# Minibinder design against a Vibrio DNA-binding response regulator

Target sequence: MGLDNSSANILLVEDDHDLAQLVEMHLKFQGQNVHTTPSFQAASELVDEKEFDLLVLDRGLPDGDGLDICYQLRKQNNWTPVLMLTARDGEMDKVEGLEAGVDDYITKPFSVLEFQARVRNILRRASQACPSKETISTPNSLSFGELTIDLSCIRYR

Starting binder: SREELRRELEEGIRFLDRIIRRYARAAADSDDPRSIAEVLQKIEFARELIAEMRAVLAELARN

Predicted complex (target, then binder):
Amino acid sequence: MGLDNSSANILLVEDDHDLAQLVEMHLKFQGQNVHTTPSFQAASELVDEKEFDLLVLDRGLPDGDGLDICYQLRKQNNWTPVLMLTARDGEMDKVEGLEAGVDDYITKPFSVLEFQARVRNILRRASQACPSKETISTPNSLSFGELTIDLSCIRYR
Amino acid sequence: SREELRRELEEGIRFLDRIIRRYARAAADSDDPRSIAEVLQKIEFARELIAEMRAVLAELARN
């Protein structure tokens, strides 16, 4: 895998707890460092406090529209890559994403392979730019419901 | 160690299989196409994770 040599710091913003857990487990199994939050406000605070290599944002958050996070970042001249998750598939939704400066988007429901490819492409291109060298330590655990997989010493909960 | 990793991956696969069966029952009990599609997406993610874990197990067995 093209990104195995360095871990990226990914912020996942998704209010569907089970989907968020499965996506997080998948990304962590691929060697990425993932922070997950279900809310617009928490995501806004995290992007102010930490640097990320990719934002994976759901549009339909309970307290806001994930697209607005992208608008605010671009207004601040922050070009952190954004992959948008959306149930919206209309031509105008695609135009909104392009105008907001979204790097890519994917329509729910989406295949794991399509998701992998889009994340891999975005991270590869971002690592070729002048990226931040500051990274958050890679967590050695995966969790989904009662299951926790510690990649250094895997355990079931 | 390799043996510890193998055991944990096998346990993880069994756990994900049980979750998949639970989601499959939830999909069968639902009349809402949107809810069914969301559950099927979760099943696909779990199945792909199992496939990744099995690929690692296969590599451990070859060495």
């Amino acid at each position: 895998m093209g990104l195995d040599n360095s871990s990226a710091n990914i912020l996942l913003v998704e209010d569907d707890h089970d989907l968020a857990q499965l996506v997080e487990m998948h990304l962590k199994f691929q060697g990425q460092n993932v922070h997950t939050t279900p809310s617009f406000q928490a995501a806004s605070e995290l992007v102010d406090e930490k640097e990320f290599d990719l934002l994976v944002l759901d549009r339909g958050l309970p307290d806001g529209d994930g697209l607005d996070i992208c608008y605010q970042l671009r207004k601040q001249n922050n070009w952190t890559p954004v992959l948008m998750l959306t149930a919206r598939d209309g031509e105008m939704d695609k135009v909104e994403g392009l105008e907001a400066g979204v790097d890519d988007y994917i329509t729910k429901p989406f295949s794991v392979l399509e998701f992998q490819a889009r994340v891999r492409n975005i991270l590869r291109r971002a690592s070729q730019a002048c990226p931040s060298k500051e990274t958050i330590s890679t967590p050695n655990s995966l969790s989904f419901g009662e299951l926790t997989i510690d990649l250094s010493c895997i355990r079931y909960r | 160690s390799r043996e510890e990793l193998r055991r944990e991956l096998e346990e993880g696969i069994r756990f994900l299989d049980r979750i998949i069966r639970r989601y499959a029952r939830a999909a069968a009990d639902s009349d809402d196409p949107r809810s069914i599609a969301e559950v099927l997406q979760k099943i696909e993610f779990a199945r792909e994770l199992i496939a990744e874990m099995r690929a690692v197990l296969a590599e451990l067995a070859r060495n």

All structures and outcomes here are computed predictions, with nothing measured in a lab.

## Trial 1: M53F

The binder edit M53F is predicted to bind better and gives the new working design. On helix 2, Met53 reaches only target Phe29, while phenylalanine also meets target Phe144 and Ile149. A flat ring plausibly suits these nonpolar neighbours better than a flexible chain.

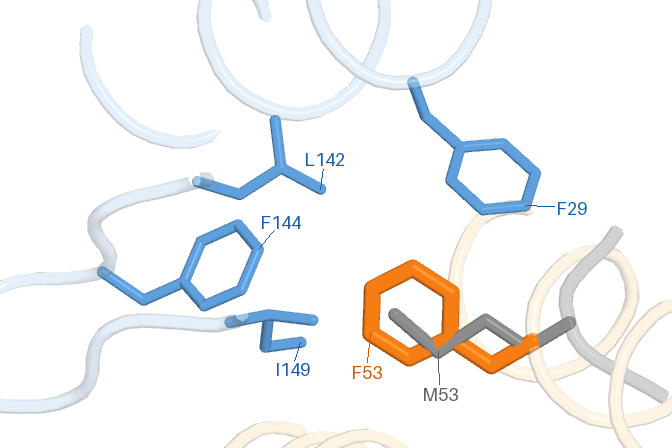
M53F beside target Phe29, Phe144 and Ile149, with the old side chain gray, the new one orange and target residues blue. Dashes in these pictures mark polar contacts in a single prediction; the description keeps to bonds found in a majority of the models.

## Trial 2: F53H

Predicted affinity is about unchanged with F53H, so Phe53 stays. The binder shifts, and histidine keeps only the contact with target Phe29. A ring at this position may therefore matter more than reaching target Phe144 and Ile149.

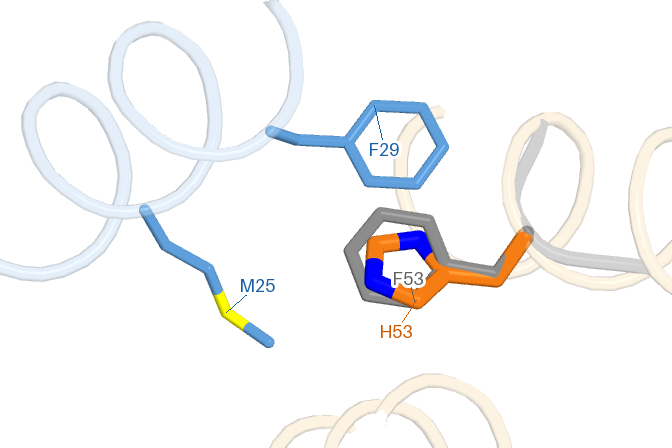
F53H with target Met25 and Phe29.

## Trial 3: E8K + A46F

This pair is predicted to bind far worse and is dropped. Beforehand, binder Glu8 grazes target Thr148, Ile149 and Asp150, and binder Ala46 grazes target Leu22. The variant cannot be placed reliably. A large ring at 46 might crowd the interface, but the charge reversal at 8 could also contribute.

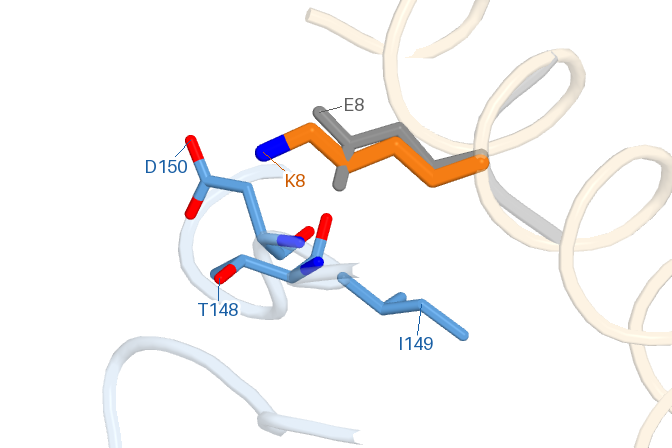
E8K near target Thr148, Ile149 and Asp150.

## Trial 4: G12Y + F15A + R34D + E44Y

The predicted effect is negative, and the set is discarded. Binder Tyr12 rests on target Phe144 and Leu147, where glycine had little contact, but the other three positions lose their light touches and binder Phe53 leaves target Ile149. No one edit can be blamed.

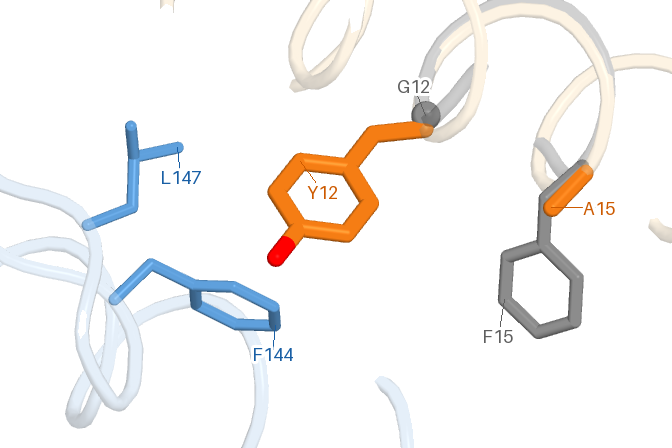
G12Y + F15A with target Phe144 and Leu147.

## Trial 5: E8L

E8L alone decreases predicted affinity and is not kept. Leucine trades glutamate's faint contacts around target Ile149 for an equally faint one with target Leu147. Binder Leu9, Gln41 and Leu49 each lose a contact, suggesting that the extra hydrophobicity unsettles the fit without finding a pocket.

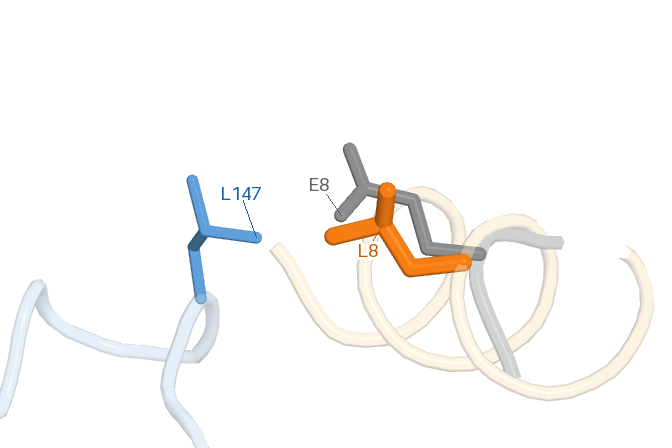
E8L near target Leu147.

## Trial 6: E8M + K42E

Predicted affinity decreases sharply, and neither edit is retained. No dependable pose emerges. Binder Lys42 had formed a salt bridge with target Asp16 while lying against target Asp18, Leu19 and Leu22. Glutamate would probably be repelled by those aspartates, although E8M is not tested separately.

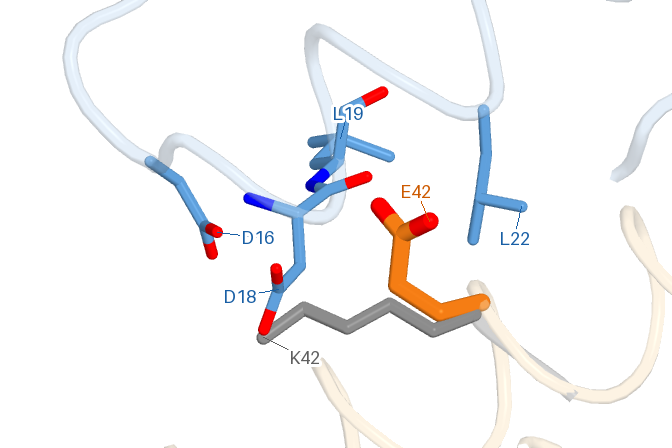
K42E with target Asp16, Asp18, Leu19 and Leu22.

## Trial 7: E11D + L49Y

The predicted effect is strongly negative, so the working design stands. Binder Glu11 only skims target Leu147, whereas binder Leu49 sits against target Met25 and His26. Tyrosine may be too bulky for that spot, but the variant's placement is too uncertain to tell.

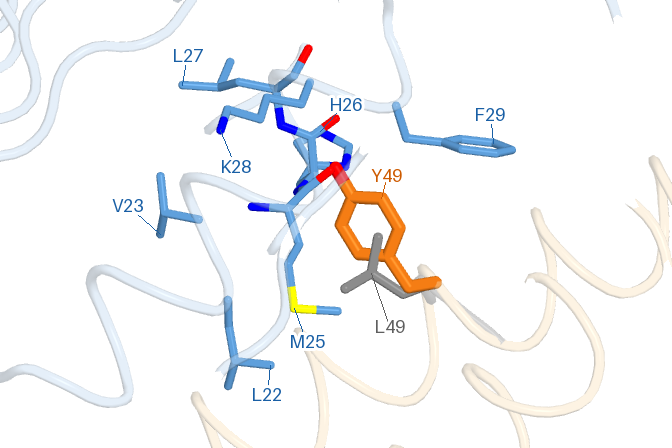
L49Y near target Leu22, Met25 and His26.

## Trial 8: L49R + E52M

This variant is predicted to bind much worse and is set aside. It replaces the binder's Leu49 and its Glu52, which leans on target Phe29, and yields no reliable pose. A long, charged arginine may fit poorly where leucine covers target Met25 and His26.

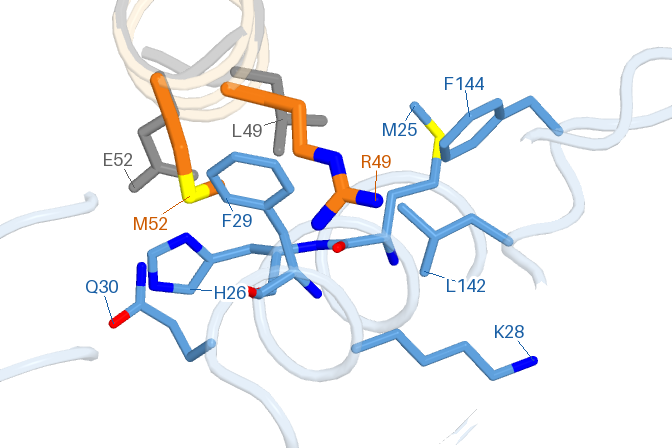
L49R + E52M near target Met25, His26 and Phe29.

## Trial 9: E8N + L9G

The predicted effect is roughly neutral, and the edits are not adopted. Both binder positions let go of the region around target Ile149. As the pose moves, binder Tyr23 and Gln41 lose hydrogen bonds, while binder Phe45 and Leu49 gain packing. These changes may offset each other.

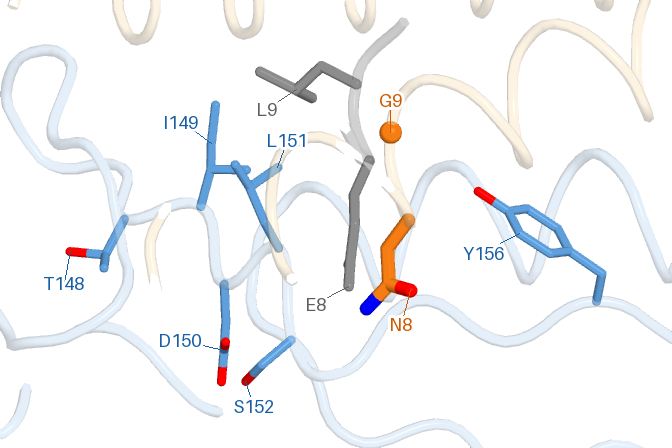
E8N + L9G near target Thr148, Ile149 and Asp150.

## Trial 10: R22K + V56A

Predicted affinity increases greatly, and both edits enter the working design. On binder helix 1, Lys22 makes a salt bridge with target Asp18, which arginine hardly reached. Binder Ala56 keeps valine's contact with target Phe29 using less bulk, and binder Phe45 and Glu48 now meet target Ser111. The charge pair is a plausible cause, though neither edit is isolated.

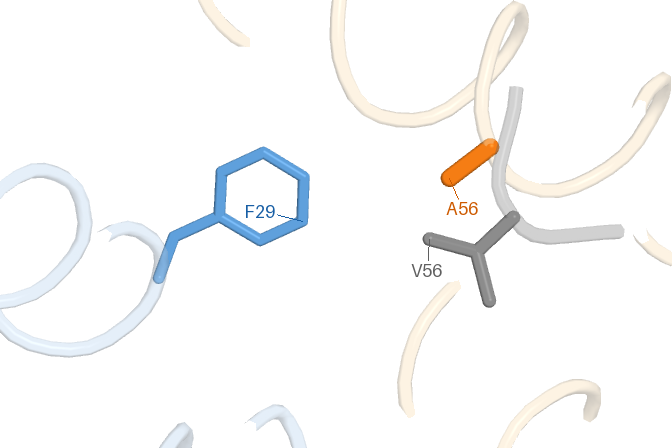
V56A against target Phe29.

## Trial 11: L16S + Q41M

The pair is predicted to bind better and is carried forward. Binder Met41 gives up glutamine's hydrogen bond to the backbone of target Phe110, but keeps packing against target Leu19, Pro109 and Phe110 and adds Lys108. That largely nonpolar surface should suit methionine. Binder Ser16 only brushes target Met25, where leucine was packed, and the shifted pose brings binder Phe15 and Ile19 onto target Leu22. Either edit could be responsible.

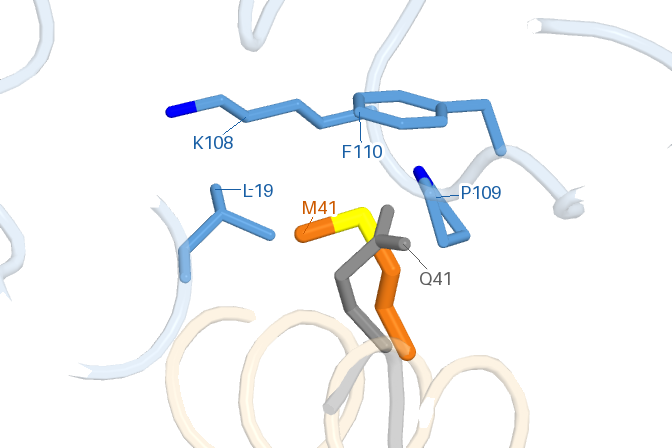
Q41M with target Leu19, Lys108, Pro109 and Phe110.

## Trial 12: L49F + A55V

A large decrease in predicted affinity rules this pair out. Binder Phe49 touches the same target residues as leucine (Leu22, Met25 and His26), and position 55 makes no lasting contact either way. Binder Ile19 leaves target Leu22, and binder Glu48 loses its hydrogen bond to the backbone of target Val112. The larger ring may wedge the surfaces apart.

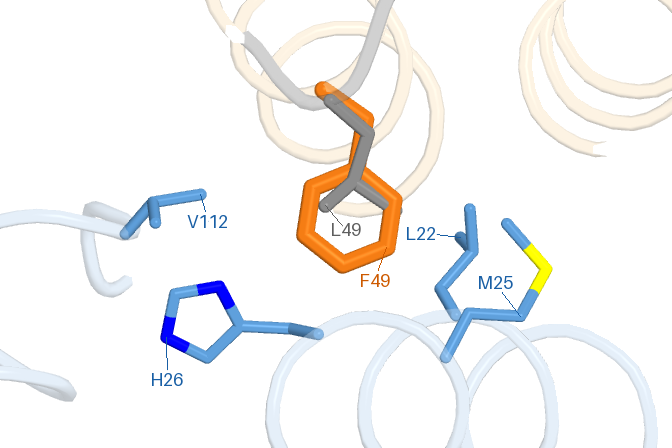
L49F with target Leu22, Met25, His26 and Val112.

## Trial 13: R34I + M41I + K42M + A46L

These four edits are predicted to bind far worse and are dropped. The complex has no trustworthy pose. Losing binder Lys42 removes the charge that pairs with target Asp16, and branched side chains at 41 and 46 could disturb packing on target Leu19 and Leu22. Position 34 had no stable contact to lose.

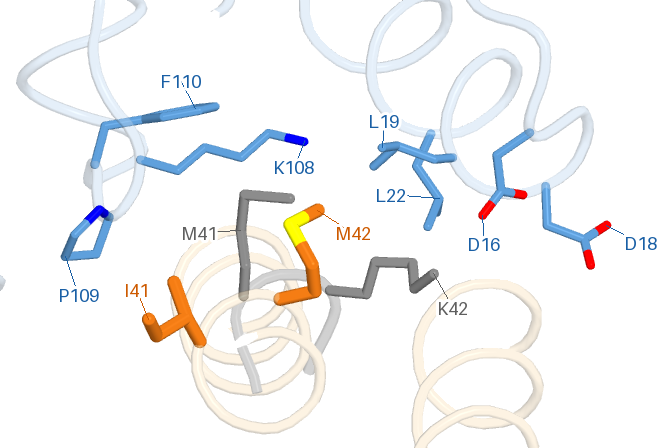
M41I + K42M near target Asp16, Leu19, Leu22 and Phe110.

## Trial 14: K22V + F45R

The predicted effect is severely negative, and the working design is unchanged. Valine cannot make binder Lys22's salt bridge to target Asp18. Arginine puts a charge where binder Phe45 nestles among target Leu22, Val23, His26, Phe110, Ser111 and Val112. Either loss might explain why the binder can no longer be placed with confidence.

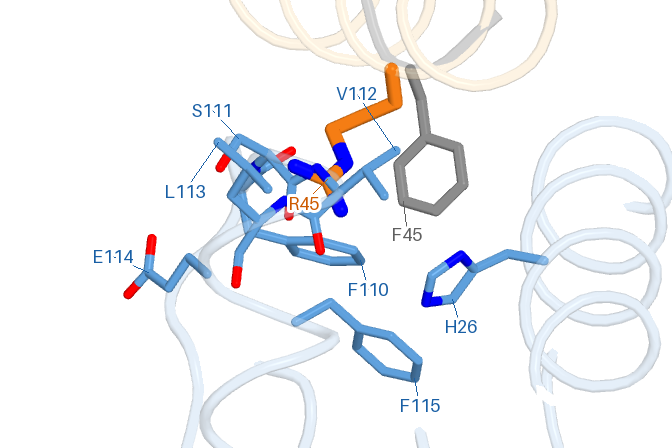
F45R near target His26, Phe110, Ser111 and Val112.

## Trial 15: L9I + F15M + K42Q + L49F

Predicted affinity again decreases steeply, so none of these is kept. The pose is unresolved. The set neutralizes binder Lys42, enlarges Leu49 and removes the Phe15 ring from target Gln21, Leu22 and Met25, so several causes are possible. Binder Leu9 was already out of regular contact.

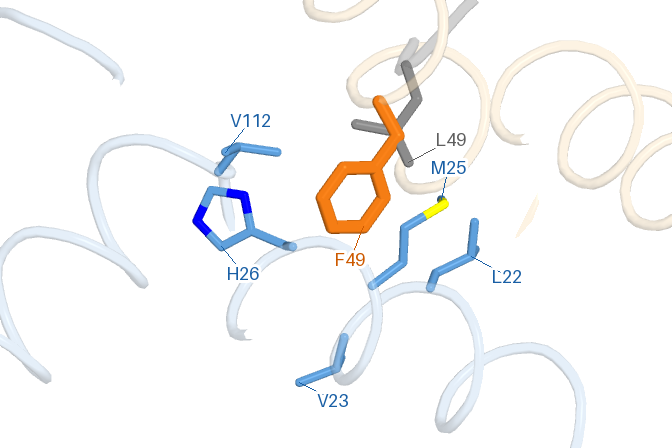
L49F near target Leu22, Val23, Met25 and His26.

## Trial 16: L49R

On its own, L49R is predicted to bind far worse and is rejected. Arginine gains a hydrogen bond to target His26 but loses leucine's packing on target Leu22. The binder shifts, giving up contacts with target Phe29 and Ser111 and the backbone hydrogen bond to Val112. Together with the tyrosine and phenylalanine variants, this suggests a site sized for a compact aliphatic side chain.

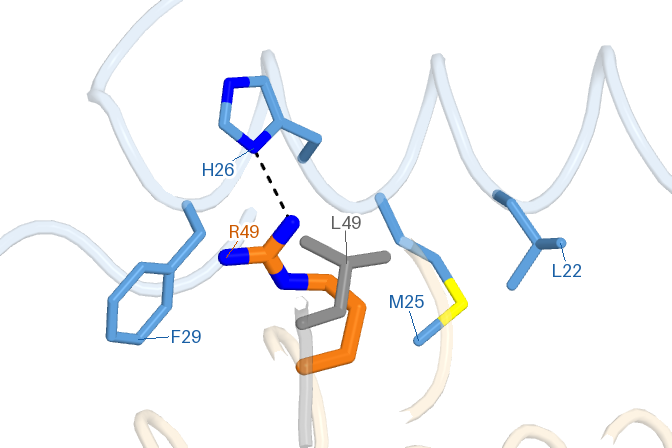
L49R with target Leu22, Met25, His26 and Phe29.

## Trial 17: F15H + E48D

The predicted effect is heavily negative, and the pair is discarded. Binder His15 hydrogen-bonds to target Gln21 but loses target Leu22. The shorter Asp48 still touches target Val112 without bonding to its backbone. Binder Met41 also leaves target Leu19 and Phe110. New polar contacts, including a salt bridge from binder Arg34 to target Asp89, apparently do not compensate.

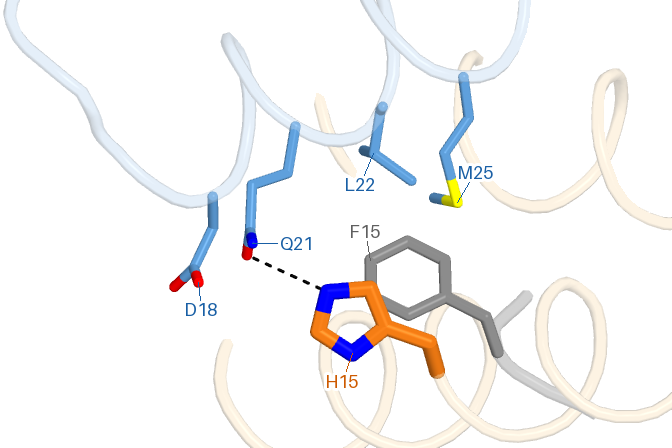
F15H with target Asp18, Gln21, Leu22 and Met25.

## Trial 18: G12W + A37S + E48D + E52A

This set is predicted to bind better and becomes the working design. Where glycine only grazed target Met25, binder Trp12 spreads across target Met25, Lys28 and Phe29. In the shifted pose, binder Ala52 fits against target Phe29 and Tyr156, replacing glutamate's loose contacts. Binder Ser37 stays marginal, and Asp48 again lacks the backbone hydrogen bond, so that bond appears dispensable here. Added nonpolar packing is a likely explanation, but no single edit can take the credit.

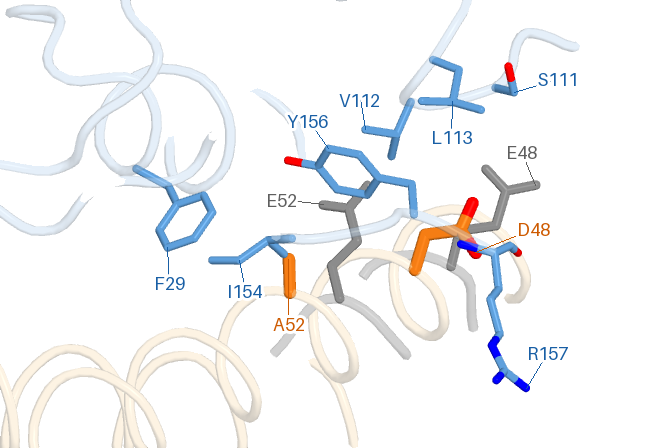
E48D + E52A near target Phe29, Val112 and Tyr156.

## The resulting design

The best design overall carries G12W + L16S + R22K + A37S + Q41M + E48D + E52A + M53F + V56A. It is predicted to bind far better than the start, with a confidently modelled interface.

Final binder: SREELRRELEEWIRFSDRIIRKYARAAADSDDPRSISEVLMKIEFARDLIAAFRAALAELARN

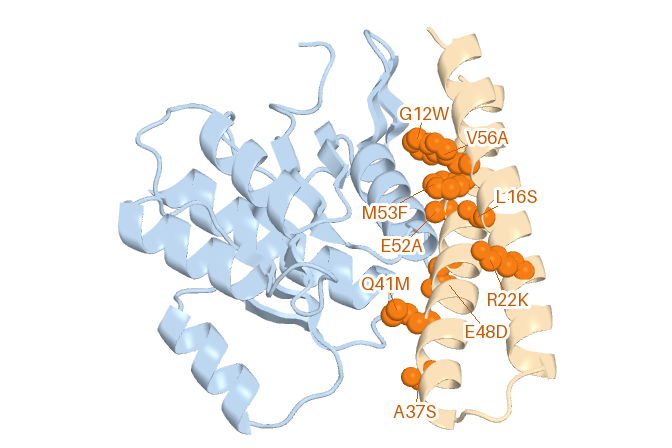
The final complex, with the target pale blue, the binder pale orange and side chains that differ from the start as orange spheres.

## What the predictions favor

The predictions favor a nonpolar core along the target helix that carries Leu22, Met25, His26 and Phe29. On the binder, this means an aromatic Phe45, a compact Leu49 and a flexible Met41 reaching the loop around target Pro109. Around target Phe29, the best design combines a ring at 53 and a large Trp12 with small alanines at 52 and 56, while binder Phe15 covers target Gln21 and Met25.

At the acidic end of the site, the predictions favor binder Lys42 facing target Asp16, and binder Lys22 and the hydrogen-bonding Tyr23 facing target Asp18.

They argue against larger or charged side chains at binder position 49, leucine at 8, and trading core packing for an extra hydrogen bond. Removing either lysine's charge or putting a charge at 45 also looks unfavorable, although those changes appear only alongside other edits.